User: What surface does the binder cover on this target, a mechanosensitive ion channel MscS domain-containing protein from Paenibacillus?

Target: MCFFFHSRLWARIKQLEVHQALLTERVDMLNARIEQLEAEVRSGIVVNPQLQQFLESKIGQYISISTSSVTVLGTVLAVGTDAVEIRETSGDIVIIPFSQISVVQ

Starting binder: EELSFELPGNPILRVRPRGGARPREEGPPELRRVAREIAALLEALAAAQGVPVRGVQYRIAEPEDLERAEANARRIVRYLRRRLERYRREAQ

In silico complex, binder last:
Amino acid sequence: MCFFFHSRLWARIKQLEVHQALLTERVDMLNARIEQLEAEVRSGIVVNPQLQQFLESKIGQYISISTSSVTVLGTVLAVGTDAVEIRETSGDIVIIPFSQISVVQ
Amino acid sequence: EELSFELPGNPILRVRPRGGARPREEGPPELRRVAREIAALLEALAAAQGVPVRGVQYRIAEPEDLERAEANARRIVRYLRRRLERYRREAQ
């Protein structure tokens, strides 16, 4: 009786351990996905349609874009959902994320 | 017909039509990985537009804030990928 009872109990414990491991793995995967989504929100992966539309209206025009560190003067070449491409008179191409733009003139 | 850029780029990416000093693969591995992606995308974009470049050189300076520098560089990678996809979609 004691021997038979121990065998059945160990089998049930093993089943529970496997189930717990699967649930833990699923929880870990969900937590990792949540952390990834939160990081995307915190990083400012936010479309700015007003800024995008303004800059699209300036394609081919000479404008001034100020960031925290530099001011870029040049012609708007292309506008994406979250960055703008400027050609300077030097021939350099500058790609500026919208998140870095403080002033546009 | 060579391009060059520098990371962290002082949060913008400046692409020059002429290279400077020889590129060295120094700096944090996170920025090195992103720089290789940017270089590959710039080469692919130039080739797709019919004006292939001989190469893309880059330098990696020590960032003041590595997480911010990598995040800004990743935004540039996303822009370049979408730019290339848009161009290829419009071509038959």
């Amino acid at each position: 009786m004691c021997f038979f009872f121990h065998s059945r109990l160990w089998a049930r414990i093993k089943q529970l351990e496997v189930h717990q491991a699967l649930l833990t793995e699923r929880v870990d995967m969900l937590n990792a996905r949540i952390e990834q989504l939160e990081a995307e929100v915190r990083s400012g992966i936010v479309v700015n349609p007003q800024l995008q539309q303004f800059l699209e209206s300036k394609i081919g025009q000479y404008i001034s874009i100020s960031t925290s560190s530099v001011t870029v003067l040049g012609t708007v070449l292309a506008v994406g959902t979250d960055a703008v491409e400027i050609r300077e008179t030097s021939g350099d191409i500058v790609i500026i994320p919208f998140s870095q733009i403080s002033v546009v003139q | 017909e060579e391009l060059s850029f520098e990371l962290p780029g002082n949060p913008i990416l400046r692409v020059r039509p002429r290279g400077g000093a020889r590129p060295r693969e120094e700096g944090p591995p996170e920025l090195r990985r992103v720089a290789r992606e940017i270089a590959a995308l710039l080469e692919a974009l130039a080739a797709a537009q019919g004006v292939p470049v001989r190469g893309v050189q880059y330098r990696i300076a020590e960032p003041e804030d590595l997480e911010r520098a990598e995040a800004n560089a990743r935004r540039i990678v996303r822009y370049l990928r979408r730019r290339l996809e848009r161009y290829r979609r419009e071509a038959q």

Model: The 92-residue minibinder covers a patch of strands and loops. Its second strand pairs with the target strand running from D92 to P97, and its second helix lies across target I95, P97 and the stretch from A78 to E85. All structures and binding changes here come from computation, with nothing measured.

User: Binder R16, in that second strand, forms a salt bridge with target D92. Could R16P weaken the interaction?

Model: Yes, it likely weakens it greatly, and no reliable bound arrangement emerges. Proline removes the charge, but it also lacks a backbone NH and may distort the pairing strand.

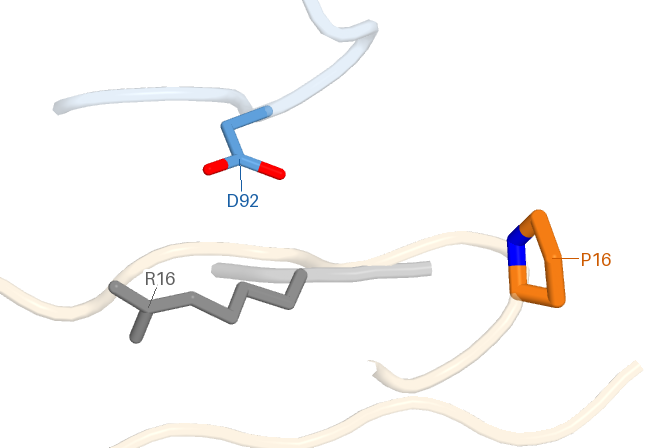
R16P overlaid on the earlier pose near target D92, with the old side chain gray, the new one orange and target residues blue. The close-ups each come from a single predicted structure, whose polar contacts are dashed; the discussion ignores those that don't recur across predictions.

User: Y79, in the binder's helix, rests against target G80, A83 and I95 and hydrogen-bonds to E85. Classify Y79L as affinity-enhancing, affinity-reducing or neutral.

Model: Affinity-reducing, by prediction, with the binder's placement uncertain. Leucine stays hydrophobic but probably cannot replace the ring's broad surface or the hydroxyl's bond.

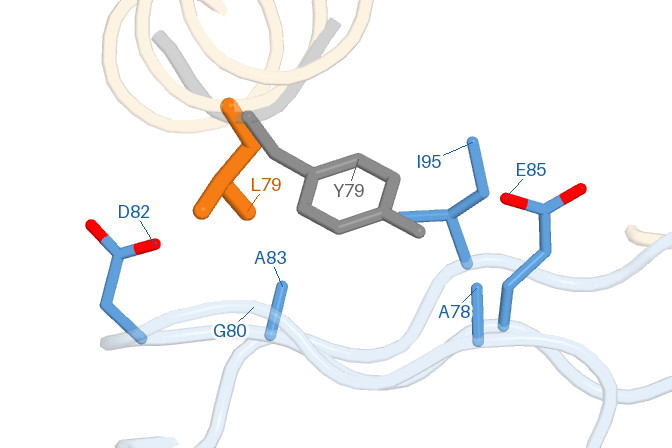
Y79L overlaid on the earlier pose, with target G80, A83, E85 and I95.

User: R75, in the same helix, hydrogen-bonds to the backbone of target S43. Would R75T hurt how the binder sticks?

Model: No, it should help a great deal, and this becomes the best design so far. Threonine nestles against target D82 and P97. Binder P11 gains contact with target T67, and binder N72 with target Q100, though binder R82 loses its salt bridge to D82. A compact side chain may let the helix seat better.

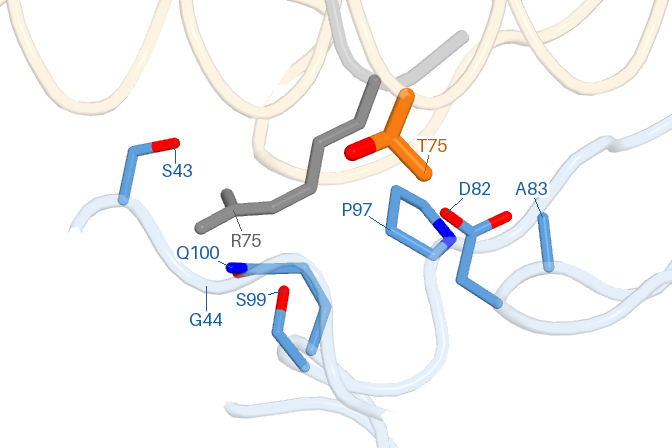
R75T with target S43, D82 and P97.

User: Binder R16 pairs with target D92, while R86, late in the helix, grazes target V79. Is R16N+R86T favourable or unfavourable for binding?

Model: Neither; it looks neutral in the prediction, so T75 remains the only change kept. N16 just brushes D92, T86 makes no lasting contact, and binder R14 also loses its D92 salt bridge. Those charge pairs seem dispensable, suggesting that proline's problem at 16 lies in the backbone.

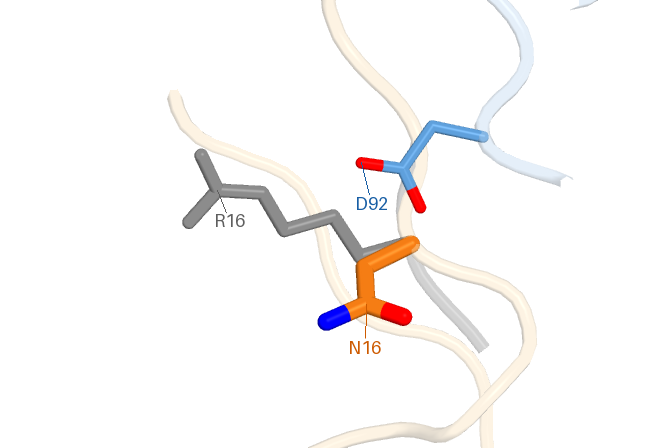
R16N beside target D92.

User: Binder T75 touches target D82 and P97, and binder Y79 touches target G80, A83, E85 and I95. Weaker or stronger with T75Y+Y79W?

Model: Much weaker, as modelled. The binder shifts, leaving Y75 on P97 and W79 on A83 and I95, without the E85 hydrogen bond. Binder N72 also loses a hydrogen bond to target Q100. The larger rings may crowd the interface, though neither can be blamed individually.

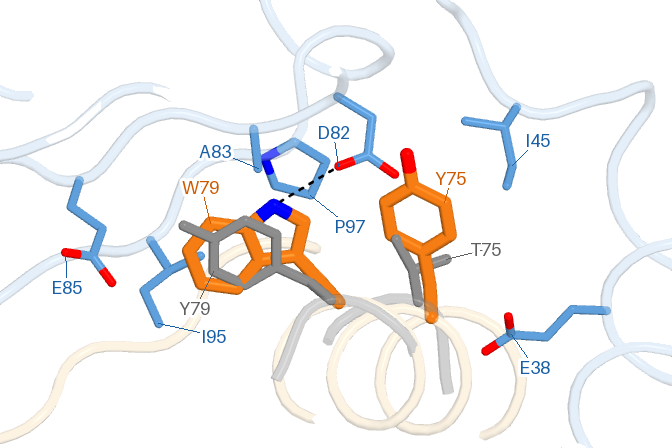
T75Y+Y79W, with the old binder overlaid on the new pose, near target D82, E85, I95 and P97.

User: I12, in the binder's strand, lies against target V94 and I96. Is I12L harmful or helpful to the complex?

Model: Helpful, according to the prediction, and it joins T75 in the best design so far. Leucine touches the same hydrophobic residues, so the contacts do not explain the gain.

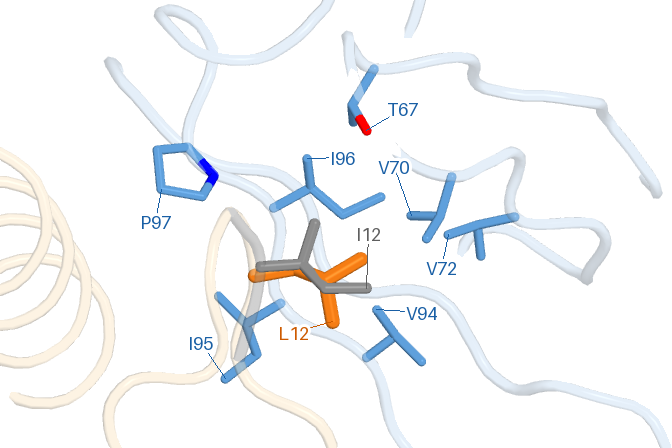
I12L with target V94 and I96.

User: Binder P8 is in a loop with no stable target contact, and binder T75 sits on target D82 and P97. Could P8L+T75R weaken the interaction?

Model: Yes, a large loss is expected. L8 also makes no lasting contact, and R75 still reaches D82 and P97. However, binder P11 loses target T67 and Q100, and binder N72 trades its hydrogen bond to Q100 for one to target S99. Arginine is the likelier cause, given the earlier gain from replacing it.

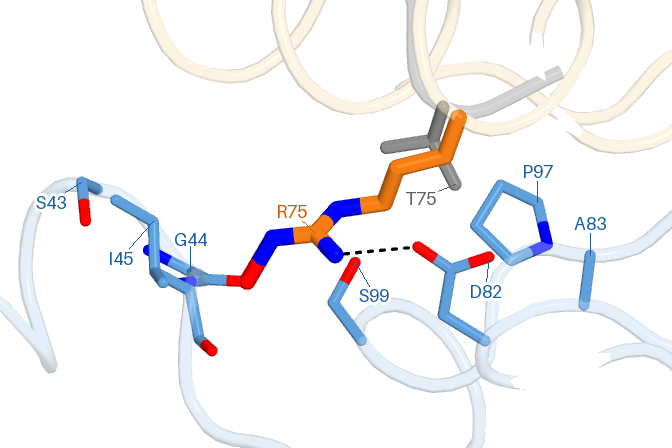
T75R with target D82, P97 and S99.

User: A61, in the binder's third strand, has no regular contact with the target. How would you classify A61E?

Model: As affinity-reducing in the model, so alanine stays. Glutamate does not engage the target either, although binder P11 loses target T67. The contacts offer no clear cause.

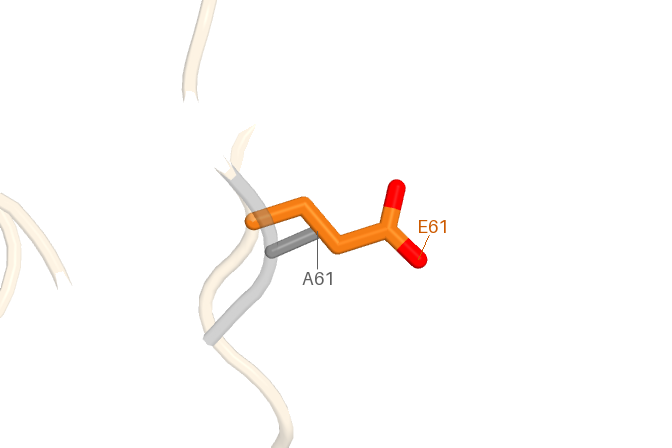
A61E, with no target residue close enough to draw.

User: Binder T75 meets target D82 and P97, and binder R82, further along the helix, hydrogen-bonds to target T81. Would T75R+R82Y hurt binding?

Model: Yes, it's predicted to hurt badly. R75 keeps those neighbours and Y82 leans on target G80, but the binder moves and its N72 loses both target P97 and the hydrogen bond to Q100. Either mutation could be displacing the helix.

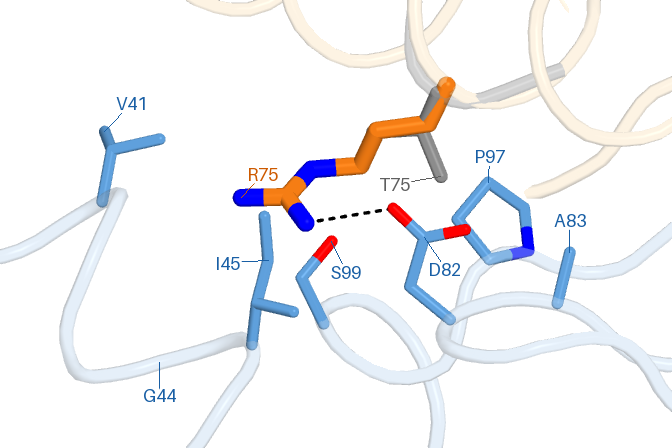
T75R with target G44, D82 and P97.

User: Binder L13 touches target I95 and pairs with its backbone. In the helix, binder R83 contacts target A78 and forms a salt bridge with E85. State whether L13K+R83A is favourable or unfavourable.

Model: Strongly unfavourable, by computation, with no dependable docking. Lysine brings charge to a hydrophobic spot and alanine removes a salt bridge, so either could be responsible.

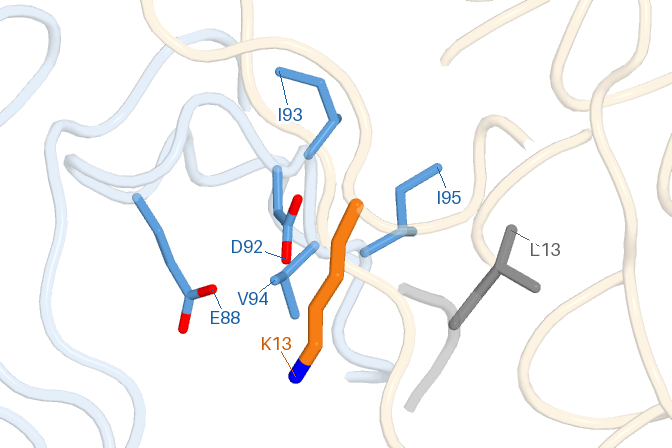
L13K overlaid on the earlier pose, with target I93, V94 and I95.

User: Weaker or stronger with T75R alone, replacing the threonine that rests on target D82 and P97?

Model: Far weaker, in the prediction. Arginine hydrogen-bonds to the target's S43 backbone and touches G44 and P97, but binder N72 loses its close fit against target P97 and Q100, and binder Y79 against target E85. The long side chain seems to make its own contacts at its neighbours' expense, which could suffice to explain both double variants containing it.

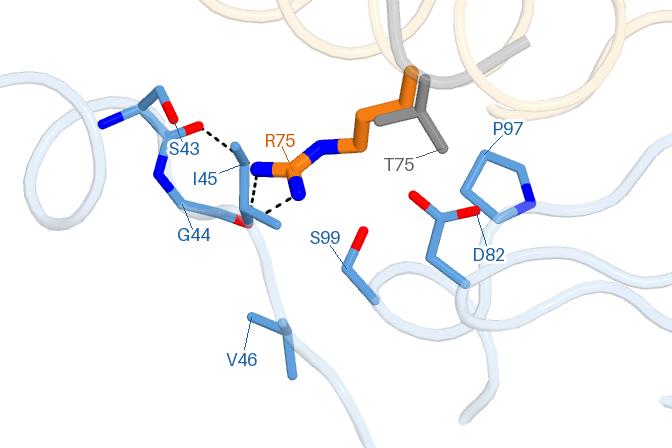
T75R with target S43, G44, D82 and P97.

User: Is R82Y alone harmful or helpful, given binder R82's hydrogen bond to target T81?

Model: It is predicted to be very harmful, and the complex cannot be modelled with confidence. A flexible, positive side chain probably suits this edge, near acidic target D82, better than a rigid ring.

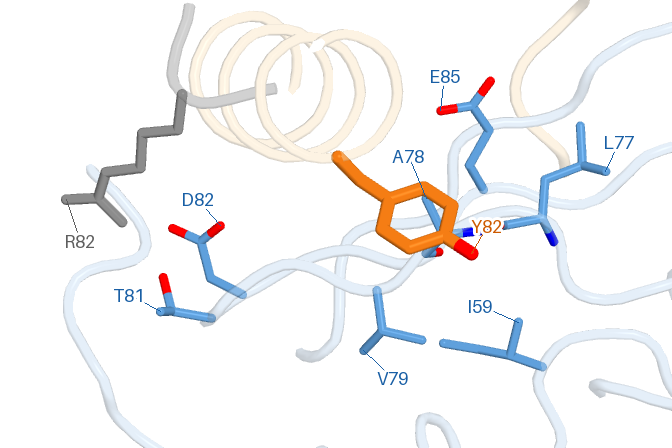
R82Y overlaid on the earlier pose, with target T81 and D82.

User: Binder V15 pairs backbone to backbone with target I93, while binder R86 now has no steady partner. Could V15P+R86Y weaken the interaction?

Model: Yes, probably severely; no convincing pose appears. Proline cannot donate a backbone hydrogen bond and may break the strand pairing, though tyrosine's share is not separated.

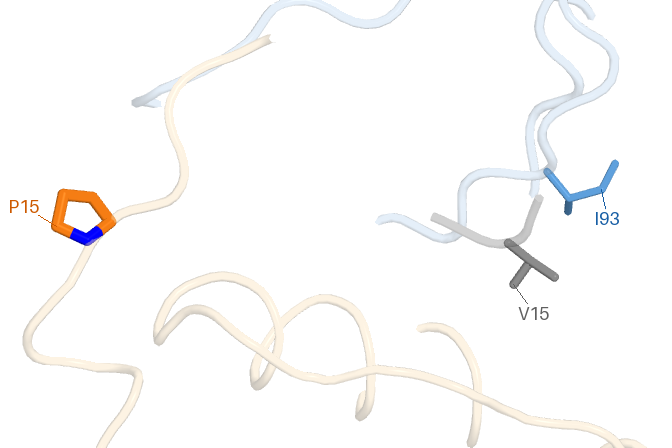
V15P overlaid on the earlier pose beside target I93.

User: In the binder's helix, E67 makes no lasting target contact, while R83 touches target A78 and pairs with E85. How does E67R+R83N classify?

Model: Sharply affinity-reducing, as computed, with the binding mode unresolved. Losing the E85 salt bridge is a plausible cause, shared with the variant containing R83A, but both include a second mutation.

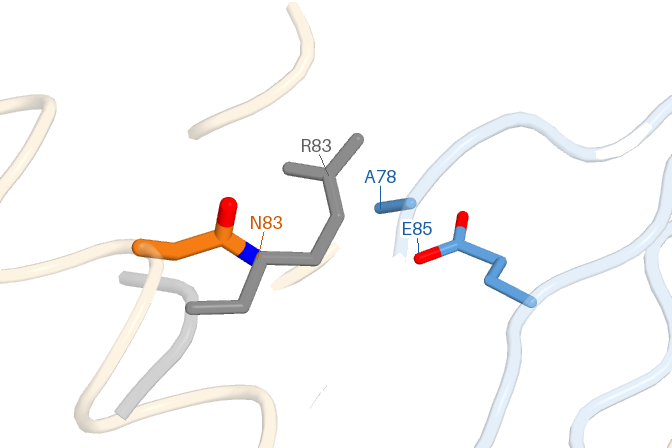
R83N overlaid on the earlier pose, with target A78 and E85.

User: R68, also in the binder's helix, only skims target S68 and Q100. Would R68Q hurt binding?

Model: No, likely no real effect, and it is not carried forward. Glutamine still brushes Q100. This position seems too peripheral for its charge to matter much.

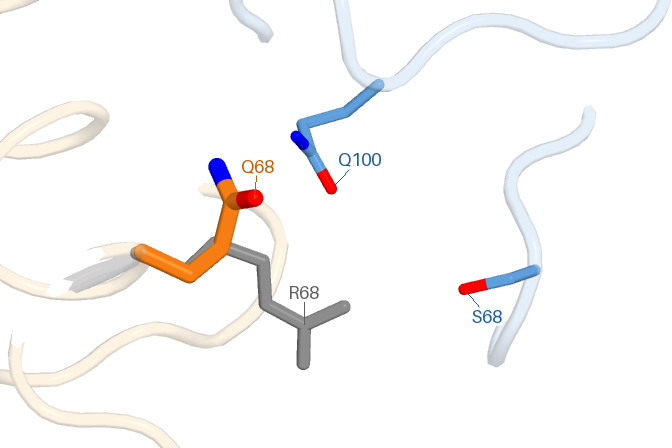
R68Q with target S68 and Q100.

User: Binder L13 sits against target I95. Binder R14 lies along target V94 and forms salt bridges with E88 and D92. Is L13K+R14L favourable or unfavourable?

Model: The prediction is very unfavourable, with no trustworthy placement. The swap puts charge beside hydrophobic I95 and a hydrophobic group beside the acids. Both look mismatched, and their effects cannot be separated.

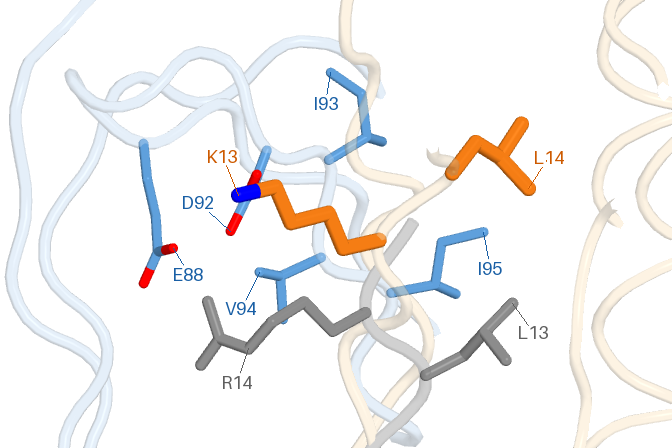
L13K+R14L overlaid on the earlier pose, with target E88, D92, V94 and I95.

User: N72, in the binder's helix, touches target P97 and Q100 and hydrogen-bonds to the latter. Weaker or stronger with N72L?

Model: Much weaker is the expectation, and the model finds no settled complex. Leucine is similar in size but has no side-chain group for hydrogen bonding, which suggests this spot needs polarity.

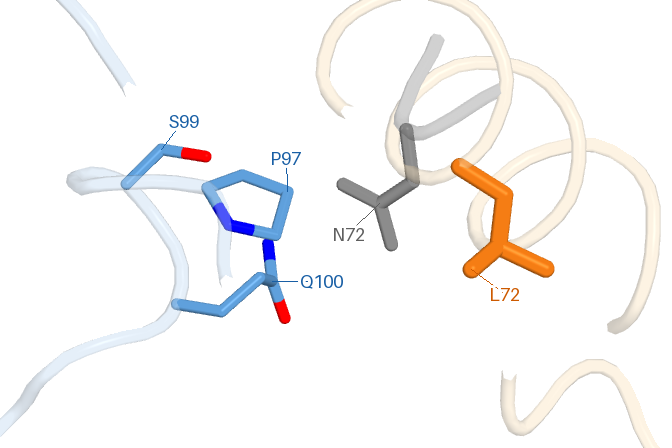
N72L overlaid on the earlier pose, with target P97, S99 and Q100.

User: In the binder's strand, P11 touches target T67 and Q100, and L12 touches target V94 and I96. Is P11G+L12I harmful or helpful?

Model: Helpful, as modelled, making it the best design so far. G11 only grazes target P97 and Q100, and I12 keeps the same partners. Binder N10 and I76 gain contact with target S69 and P97 respectively, while binder R14 loses its D92 salt bridge and binder N72 loses P97. This design differs from the lower-ranked R75T variant only by P11G, so glycine appears useful, perhaps by relaxing the strand's start.

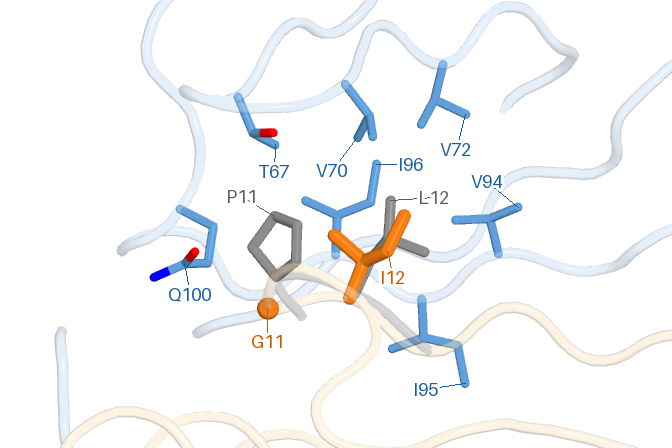
P11G+L12I with target T67, V94, I96 and Q100.

User: Binder R14 pairs with target E88 and touches D92 and V94. Binder Y79 covers target G80, A83 and I95 and hydrogen-bonds to E85. Could R14Y+Y79N weaken the interaction?

Model: Yes, it likely weakens it greatly, leaving the binder without a credible position. Tyrosine cannot form R14's salt bridge, and asparagine lacks Y79's broad ring; either loss could matter.

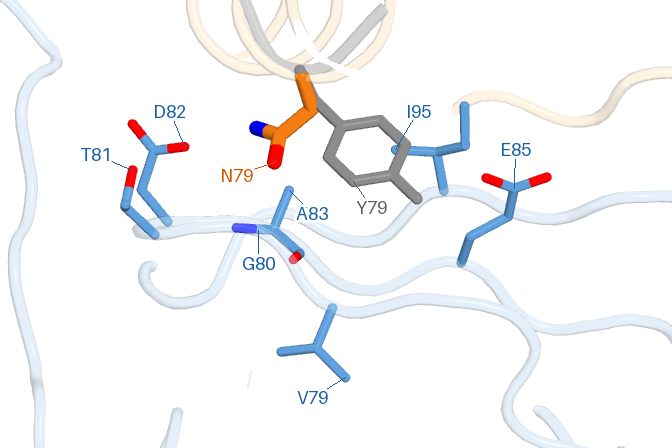
Y79N overlaid on the earlier pose, with target G80, A83, E85 and I95.

User: Which design is best overall, and what does this target want?

Model: The best carries P11G+R75T, with isoleucine back at 12. Its interface is confidently modelled, and it is predicted to bind far better than the start.

Final binder: EELSFELPGNGILRVRPRGGARPREEGPPELRRVAREIAALLEALAAAQGVPVRGVQYRIAEPEDLERAEANARTIVRYLRRRLERYRREAQ

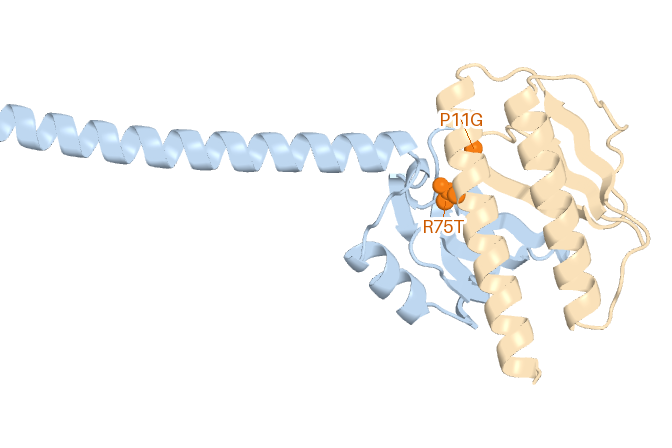
The final complex, with the target pale blue, the binder pale orange and side chains that differ from the start as orange spheres.

The predictions favour a binder strand whose L13 and V15 pair with the backbone of target I95 and I93. They favour glycine over proline at binder 11, isoleucine or leucine at 12 against target V94 and I96, and probably a hydrophobic 13 and a positive 14 facing target E88.

On the binder's helix, they favour compact threonine at 75 against target D82 and P97, polar asparagine at 72 for target Q100, and tyrosine at 79 to cover target I95 and bond to E85. Arginine is preferred at 82 and, less certainly, at 83. Binder I76 and L80 add hydrophobic contact with target I95, though neither is varied here, while binder 16, 68 and 86 tolerate the uncharged polar replacements tried.

The predictions argue against proline within the pairing strand, long or bulky side chains at binder 75, leucine at 72 or 79, tyrosine at 82 and glutamate at 61.